Engineer: The target is a PadR family transcriptional regulator from an unclassified Rhodococcus: MAKQGRDTRGLARFGEPGLLVLLSLSGGAKHGYAITADVLEQTGLQLGPGTLYGALTKMVDLGLISPLPSDDRRRPYEITMSGREALTAQITTWSRIVDTGRTRLAPA

The starting minibinder is: SDEFDNDPELGVLLELVSKDGDNYTLRLIDKNGTVYTVTARREDGRLYFTGTSDSGATESLSFSVKSDDEDTIEDIIFNTMFWLVEEL

Structure prediction before any mutation:
Amino acid sequence: MAKQGRDTRGLARFGEPGLLVLLSLSGGAKHGYAITADVLEQTGLQLGPGTLYGALTKMVDLGLISPLPSDDRRRPYEITMSGREALTAQITTWSRIVDTGRTRLAPA
Amino acid sequence: SDEFDNDPELGVLLELVSKDGDNYTLRLIDKNGTVYTVTARREDGRLYFTGTSDSGATESLSFSVKSDDEDTIEDIIFNTMFWLVEEL
Repeated sequence: MAKQGRDTRGLARFGEPGLLVLLSLSGGAKHGYAITADVLEQTGLQLGPGTLYGALTKMVDLGLISPLPSDDRRRPYEITMSGREALTAQITTWSRIVDTGRTRLAPA
Repeated sequence: SDEFDNDPELGVLLELVSKDGDNYTLRLIDKNGTVYTVTARREDGRLYFTGTSDSGATESLSFSVKSDDEDTIEDIIFNTMFWLVEEL
């Protein structure tokens, strides 16, 4: 628990594309193109295939997501418990940033 | 906009036409009957794609891939053709 309260390494570890992938997979397991379709629908941001698959590879290596077995040629991915914890921590940090920003930019 | 769900055969036929080592030829037929031919090849840790519609429009893309696991490469190839077709 020590030194984890200010850890911005989450963003450095998986970046914004990784966070968007985790957000999408928190809503259910899906394959790569479906992840990008969900991200576009939910956020208006478009992930290209190189960015998506780079993020997927990195997050599998970090244990934040896991590939599922499939009879299809396309592989679904699921978020792990560690992935849910990482997503929650990042959302908590961003919520504090948003709250602070809204307070400091509010009219008097 | 185009519906994309867990029932992937709705209005779309995806077919592997041939595979020769690291070279793939694929076909996609969308819900309007438009036929797309996609070639993919892997070289030096990159995947290269070229897609052509039956009207003659063509698009290309490429990106680095770290994995050399065959199932992962096929996953990437079969998903990536949808990005390519979107540009056609």

Analyst: All structures and outcomes here are computed predictions, with no measurements behind them.

Engineer: What does F82L+L84I do? Binder Phe82 rests against target Tyr33, while Leu84 has no consistent contact.

Analyst: It scores above the start and becomes the reference. Leu82 still meets target Tyr33, Ile84 stays off the interface, and binder Asn79 gains a hydrogen bond to target Arg74. An aromatic ring seems unnecessary at 82, though either change could explain the gain.

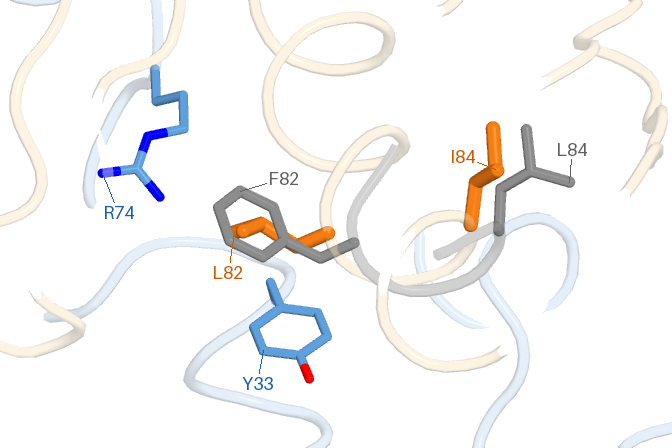
F82L+L84I near target Tyr33 and Arg74, with old side chains gray, new ones orange and target residues blue. Dashes in these pictures mark polar contacts in a single prediction; the description keeps to bonds found in a majority of the models.

Engineer: And D5V+F78L? Binder Asp5 forms a salt bridge with target Arg73 but sits near the like-charged Asp72. Binder Phe78 lies against target Arg73 and Arg74.

Analyst: The calculation finds little difference, so the reference stays. Val5 touches all three target residues, and Leu78 only Arg73. Relief from charge repulsion may offset the lost salt bridge.

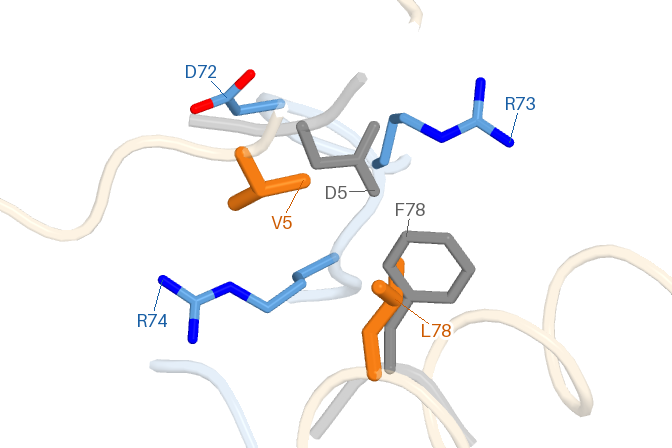
D5V+F78L beside target Asp72, Arg73 and Arg74.

Engineer: How about E3N+D75T? Binder Glu3 pairs with target Arg73. On the binder's helix, Asp75 contacts target Arg74 and Arg75, hydrogen bonding to the latter's backbone and to Tyr77.

Analyst: A large predicted loss, with no reliable placement of the binder. Both changes remove negative charge facing the target's arginine-rich loop, which probably matters, but their shares cannot be separated.

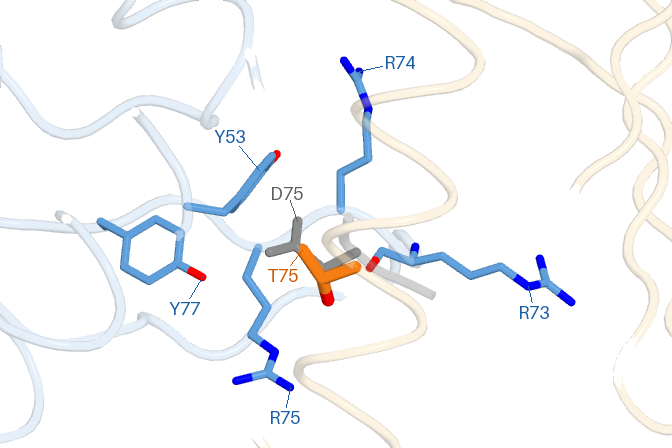
D75T overlaid on the reference pose, with target Arg73, Arg74, Arg75 and Tyr77.

Engineer: What about F4A+D69E+D71S+E86L? Binder Phe4 and Asp71 graze that loop, Asp69 pairs with target Arg75, and Glu86 hydrogen bonds to target Tyr33.

Analyst: The calculation strongly disfavors it and settles on no dependable pose. Leucine's side chain cannot replace the hydrogen bond at 86, one possible cause among these changes.

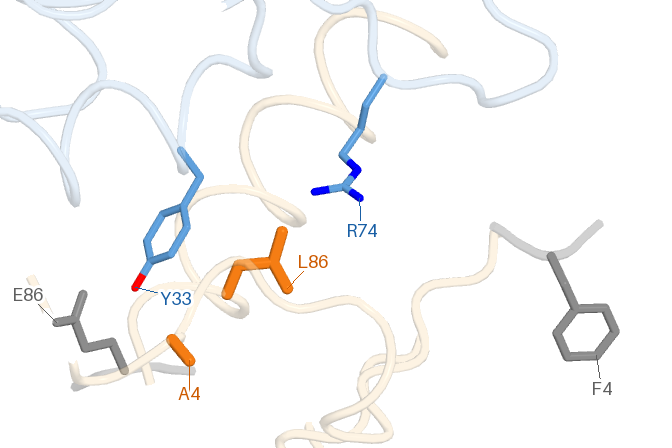
E86L and F4A overlaid on the reference pose, with target Tyr33 and Arg74.

Engineer: E3L+E86R replaces the binder glutamates that engage target Arg73 and Tyr33. How does it fare?

Analyst: It scores below the reference. Leu3 loses the salt bridge, and Arg86 touches target Tyr33 without a hydrogen bond. Losing either polar interaction could be responsible.

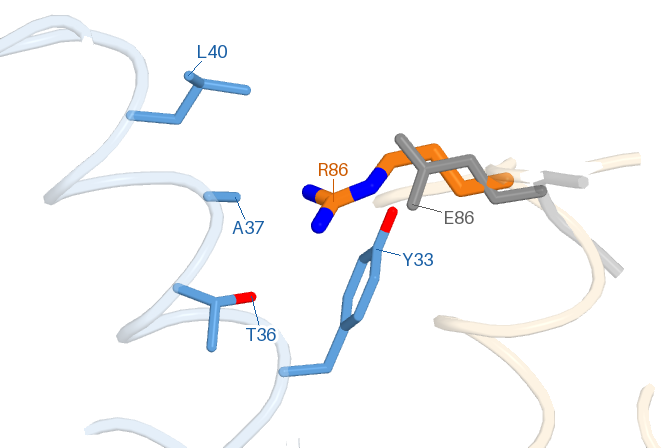
E86R with target Tyr33, Thr36, Ala37 and Leu40.

Engineer: Consider D5V+N6Y+E74M+W83M. Binder Asp5 and Glu74 pair with target Arg73, and Asn6 brushes the same loop. Binder Trp83 spans target Tyr33, Thr36, Gly48, Pro49, Leu52 and Tyr53.

Analyst: This is a better predicted binder and the new reference. Val5 and Met74 lie against target Arg73, while Tyr6 skims Arg74. Met83 keeps target Tyr33, Thr36 and Pro49. Elsewhere, binder Thr80 reaches target Pro49, and binder Glu87 hydrogen bonds to target Gln46. Flexible methionine may let the helix settle better, and valine removes a charge repulsion, but no change is isolated.

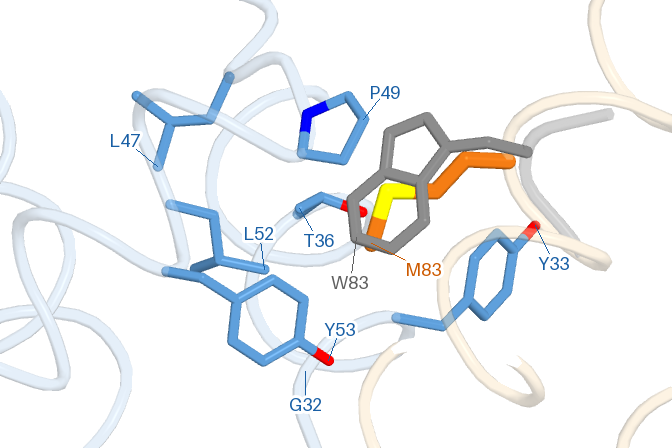
W83M among target Tyr33, Thr36, Pro49, Leu52 and Tyr53.

Engineer: What happens with L14Y+I76Y? Binder Leu14 has no stable contact, and Ile76 leans on target Tyr53.

Analyst: It is a predicted loss. Tyr14 hydrogen bonds to target Arg74 and the Asp72 backbone, and Tyr76 retains target Tyr53. However, binder Val5, Asp7 and Met74 lose packing against the arginines, suggesting the larger rings disturb the surrounding fit.

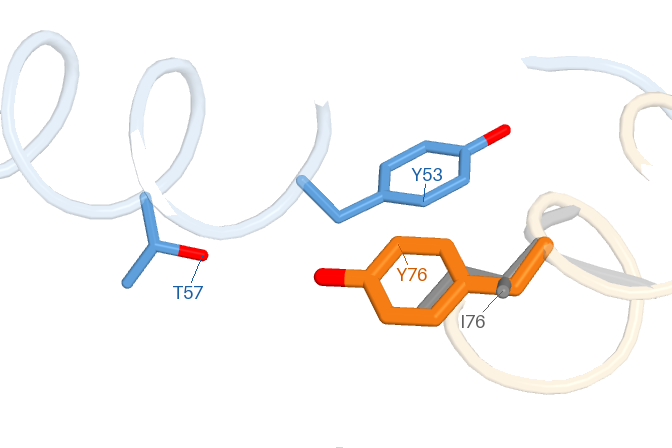
I76Y beside target Tyr53 and Thr57.

Engineer: And E3F+D7K+D75S+I76M? Binder Glu3 and Asp7 pair with target Arg73 and Arg74, Asp75 holds that loop's backbone, and Ile76 meets target Tyr53.

Analyst: It scores far below the reference, and its pose is uncertain. Removing three acids and adding a lysine plausibly spoils the charge match with the loop.

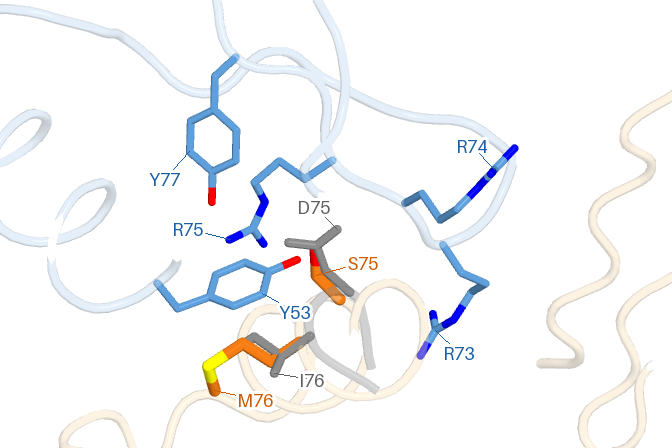
D75S and I76M overlaid on the reference pose, with target Tyr53, Arg74 and Arg75.

Engineer: What of F78L+E86D? Binder Phe78 covers target Arg73 and Arg74, while Glu86 touches and hydrogen bonds to target Tyr33.

Analyst: The calculation favors it, making it the reference. Leu78 and Asp86 preserve those interactions with smaller side chains. The contacts do not explain the gain, and the earlier tie involving F78L had a different background and partner change, so neither earns sole credit.

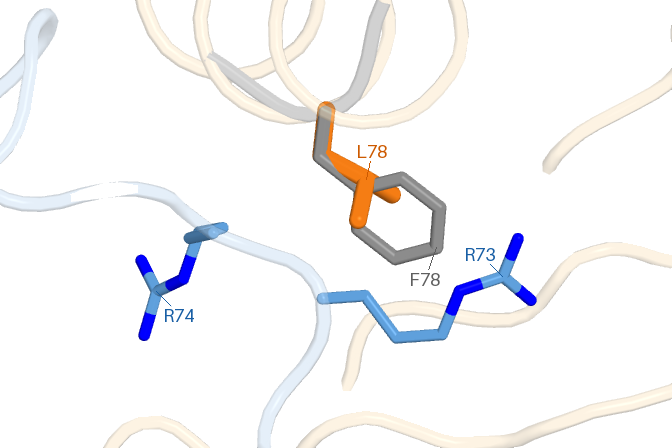
F78L beside target Arg73 and Arg74.

Engineer: How does E3D+D75Y+L82Q+D86F do? Binder Glu3 and Asp75 engage the arginine loop, and Leu82 and Asp86 contact target Tyr33.

Analyst: It is a much poorer predicted binder, without a trustworthy pose. Tyrosine may be too bulky at 75, while the changes at 82 and 86 reverse the pattern of nonpolar and polar groups beside target Tyr33.

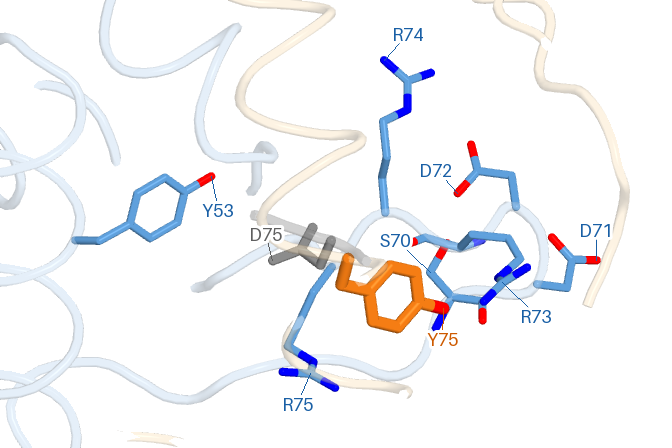
D75Y overlaid on the reference pose, with target Tyr53 and Ser70 through Arg75.

Engineer: And I76S+L82A? Binder Ile76 and Leu82 sit against target Tyr53 and Tyr33, respectively.

Analyst: The predicted loss is large, and no clear binding arrangement emerges. Both changes shrink hydrophobic side chains, probably leaving the tyrosine rings less well covered.

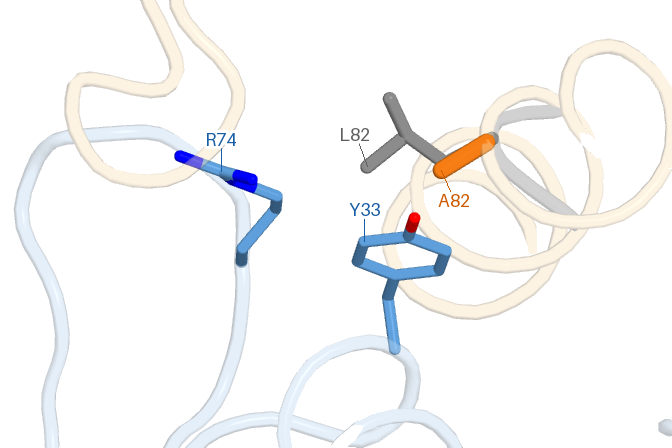
L82A overlaid on the reference pose, with target Tyr33 and Arg74.

Engineer: What about L10F+I76Y? Leu10, in a binder loop, touches target Tyr33, and Ile76 touches target Tyr53.

Analyst: This variant is strongly disfavored by the calculation. Both contacts persist, and Phe10 also reaches target Ala34 and Ala37, so the contacts offer no explanation. I76Y appears in an earlier loss too, which casts suspicion on it without isolating it.

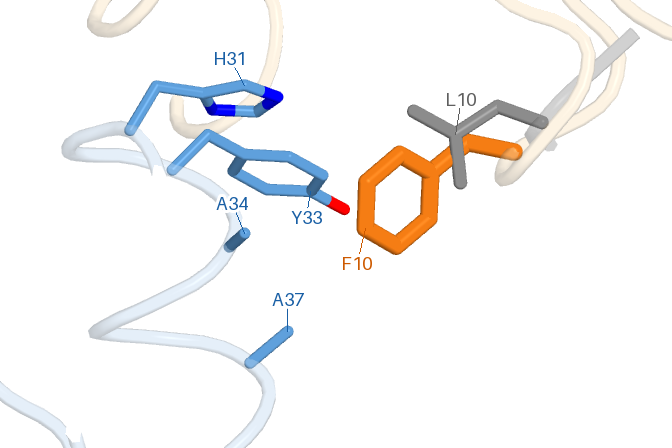
L10F with target His31, Tyr33, Ala34 and Ala37.

Engineer: Take L10F+T80S+L82I+M83A. Binder Leu10 and Leu82 meet target Tyr33, Thr80 meets target Pro49, and Met83 touches both plus target Thr36.

Analyst: It falls far below the reference in the calculation and cannot be placed reliably. Trimming positions 80 and 83 may leave a hollow in the interface, though the other changes could contribute.

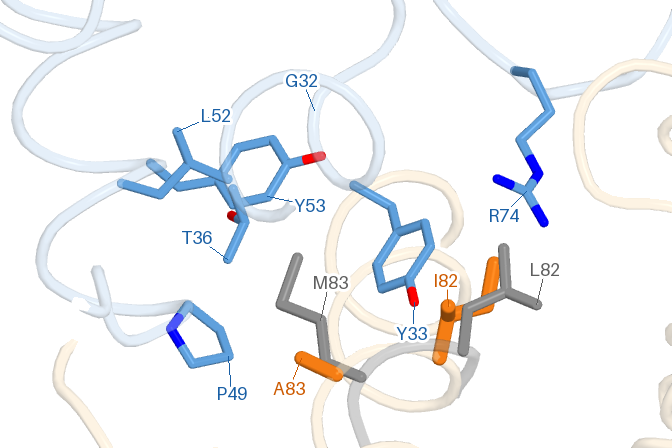
M83A and L82I near target Tyr33, Thr36, Pro49 and Tyr53.

Engineer: How about L61M+F63I+D71W+D86V? Binder Leu61 and Phe63 rest on target Pro49, with Phe63 also on Gly50. Binder Asp71 grazes the arginine loop, and Asp86 hydrogen bonds to target Tyr33.

Analyst: A large predicted loss follows. Met61 and Ile63 keep their partners, and Trp71 lies against target Arg73 and Arg75. But Val86 scarcely reaches target Tyr33, and binder Asn79 loses its hydrogen bond to the target's Gly32 backbone. The added packing apparently cannot compensate.

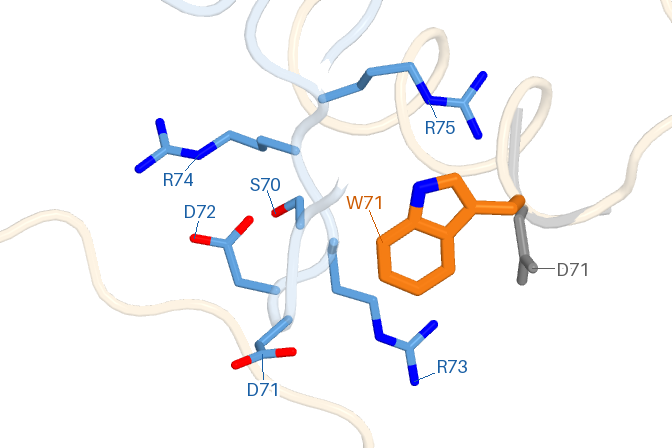
D71W beside target Ser70 through Arg75.

Engineer: And D7P+L82A? Asp7, on the binder's first strand, pairs with target Arg74, while Leu82 contacts target Tyr33.

Analyst: Predicted binding is much poorer. Pro7 and Ala82 still touch those partners, but the salt bridge at 7 disappears, as does the one from binder Glu3 to target Arg73. Proline may distort the strand, and alanine offers less hydrophobic surface.

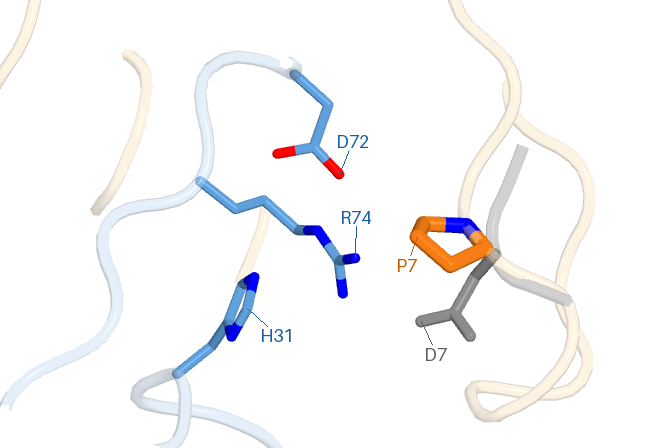
D7P with target His31, Asp72 and Arg74.

Engineer: What does S1D+D7E+L78Y+E87Q do? Binder Ser1 makes no lasting contact, Asp7 pairs with target Arg74, Leu78 touches target Arg73 and Arg74, and Glu87 hydrogen bonds to target Gln46.

Analyst: It scores far below the reference. Asp1 stays uninvolved and Glu7 keeps the salt bridge, but Tyr78 loses target Arg74 and Gln87 only brushes target Gln46. Binder Asn79 again loses its bond to target Gly32, so the helix may sit less snugly.

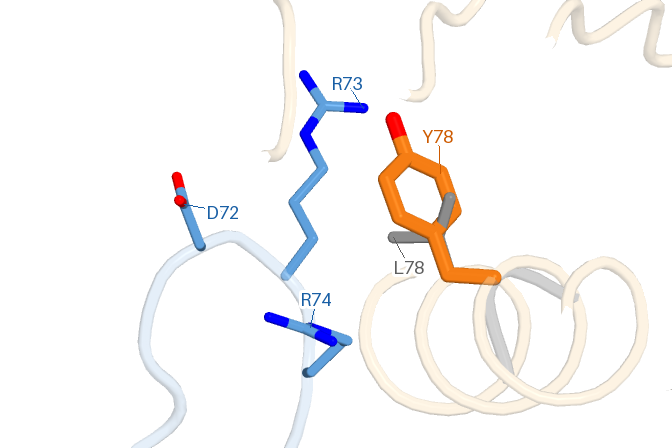
L78Y beside target Asp72, Arg73 and Arg74.

Engineer: Which design is best overall?

Analyst: The reference carrying D5V+N6Y+E74M+F78L+L84I together with F82L+W83M+E86D is a far better predicted binder than the start, with a confidently modelled interface: SDEFVYDPELGVLLELVSKDGDNYTLRLIDKNGTVYTVTARREDGRLYFTGTSDSGATESLSFSVKSDDEDTIMDIILNTMLMIVDEL

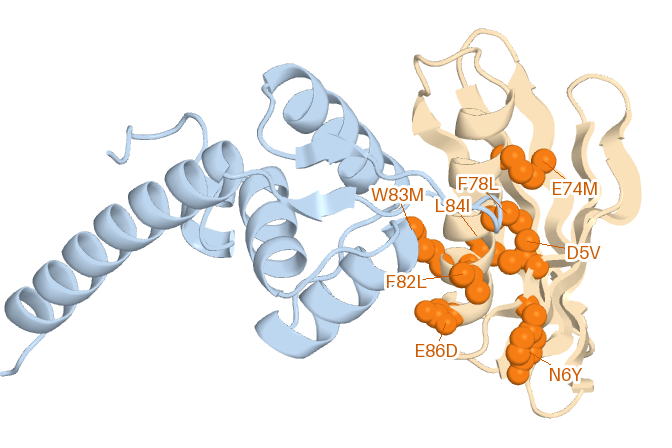
The final complex, with the target pale blue, the binder pale orange and side chains that differ from the start as orange spheres.

Engineer: What does this target want from a binder?

Analyst: At the target's Arg73 to Arg75 loop, the predictions favor acids alongside nonpolar packing. Binder Glu3 and Asp7 supply salt bridges, Asp75 bonds to the loop's backbone, and Met74 and Leu78 lie against the arginines. Neutral Val5 faces target Asp72.

On the target's helices, they favor moderately sized hydrophobic groups: binder Ile76 on target Tyr53, Leu10 and Leu82 on target Tyr33, and Met83 across target Tyr33, Thr36 and Pro49. Binder Leu61, Phe63 and Thr80 also cover that proline. Polar side chains complete the fit, with binder Asn79 bonding to target His31, Tyr53 and the Gly32 and Tyr33 backbone, Asp86 to target Tyr33, and Glu87 to target Gln46.

The predictions disfavor variants that remove the acids at binder positions 3, 7, 75 or 86, put alanine at 82 or 83, or add aromatic bulk at 10 or 76. Because every variant combines changes, each single-position preference remains an inference.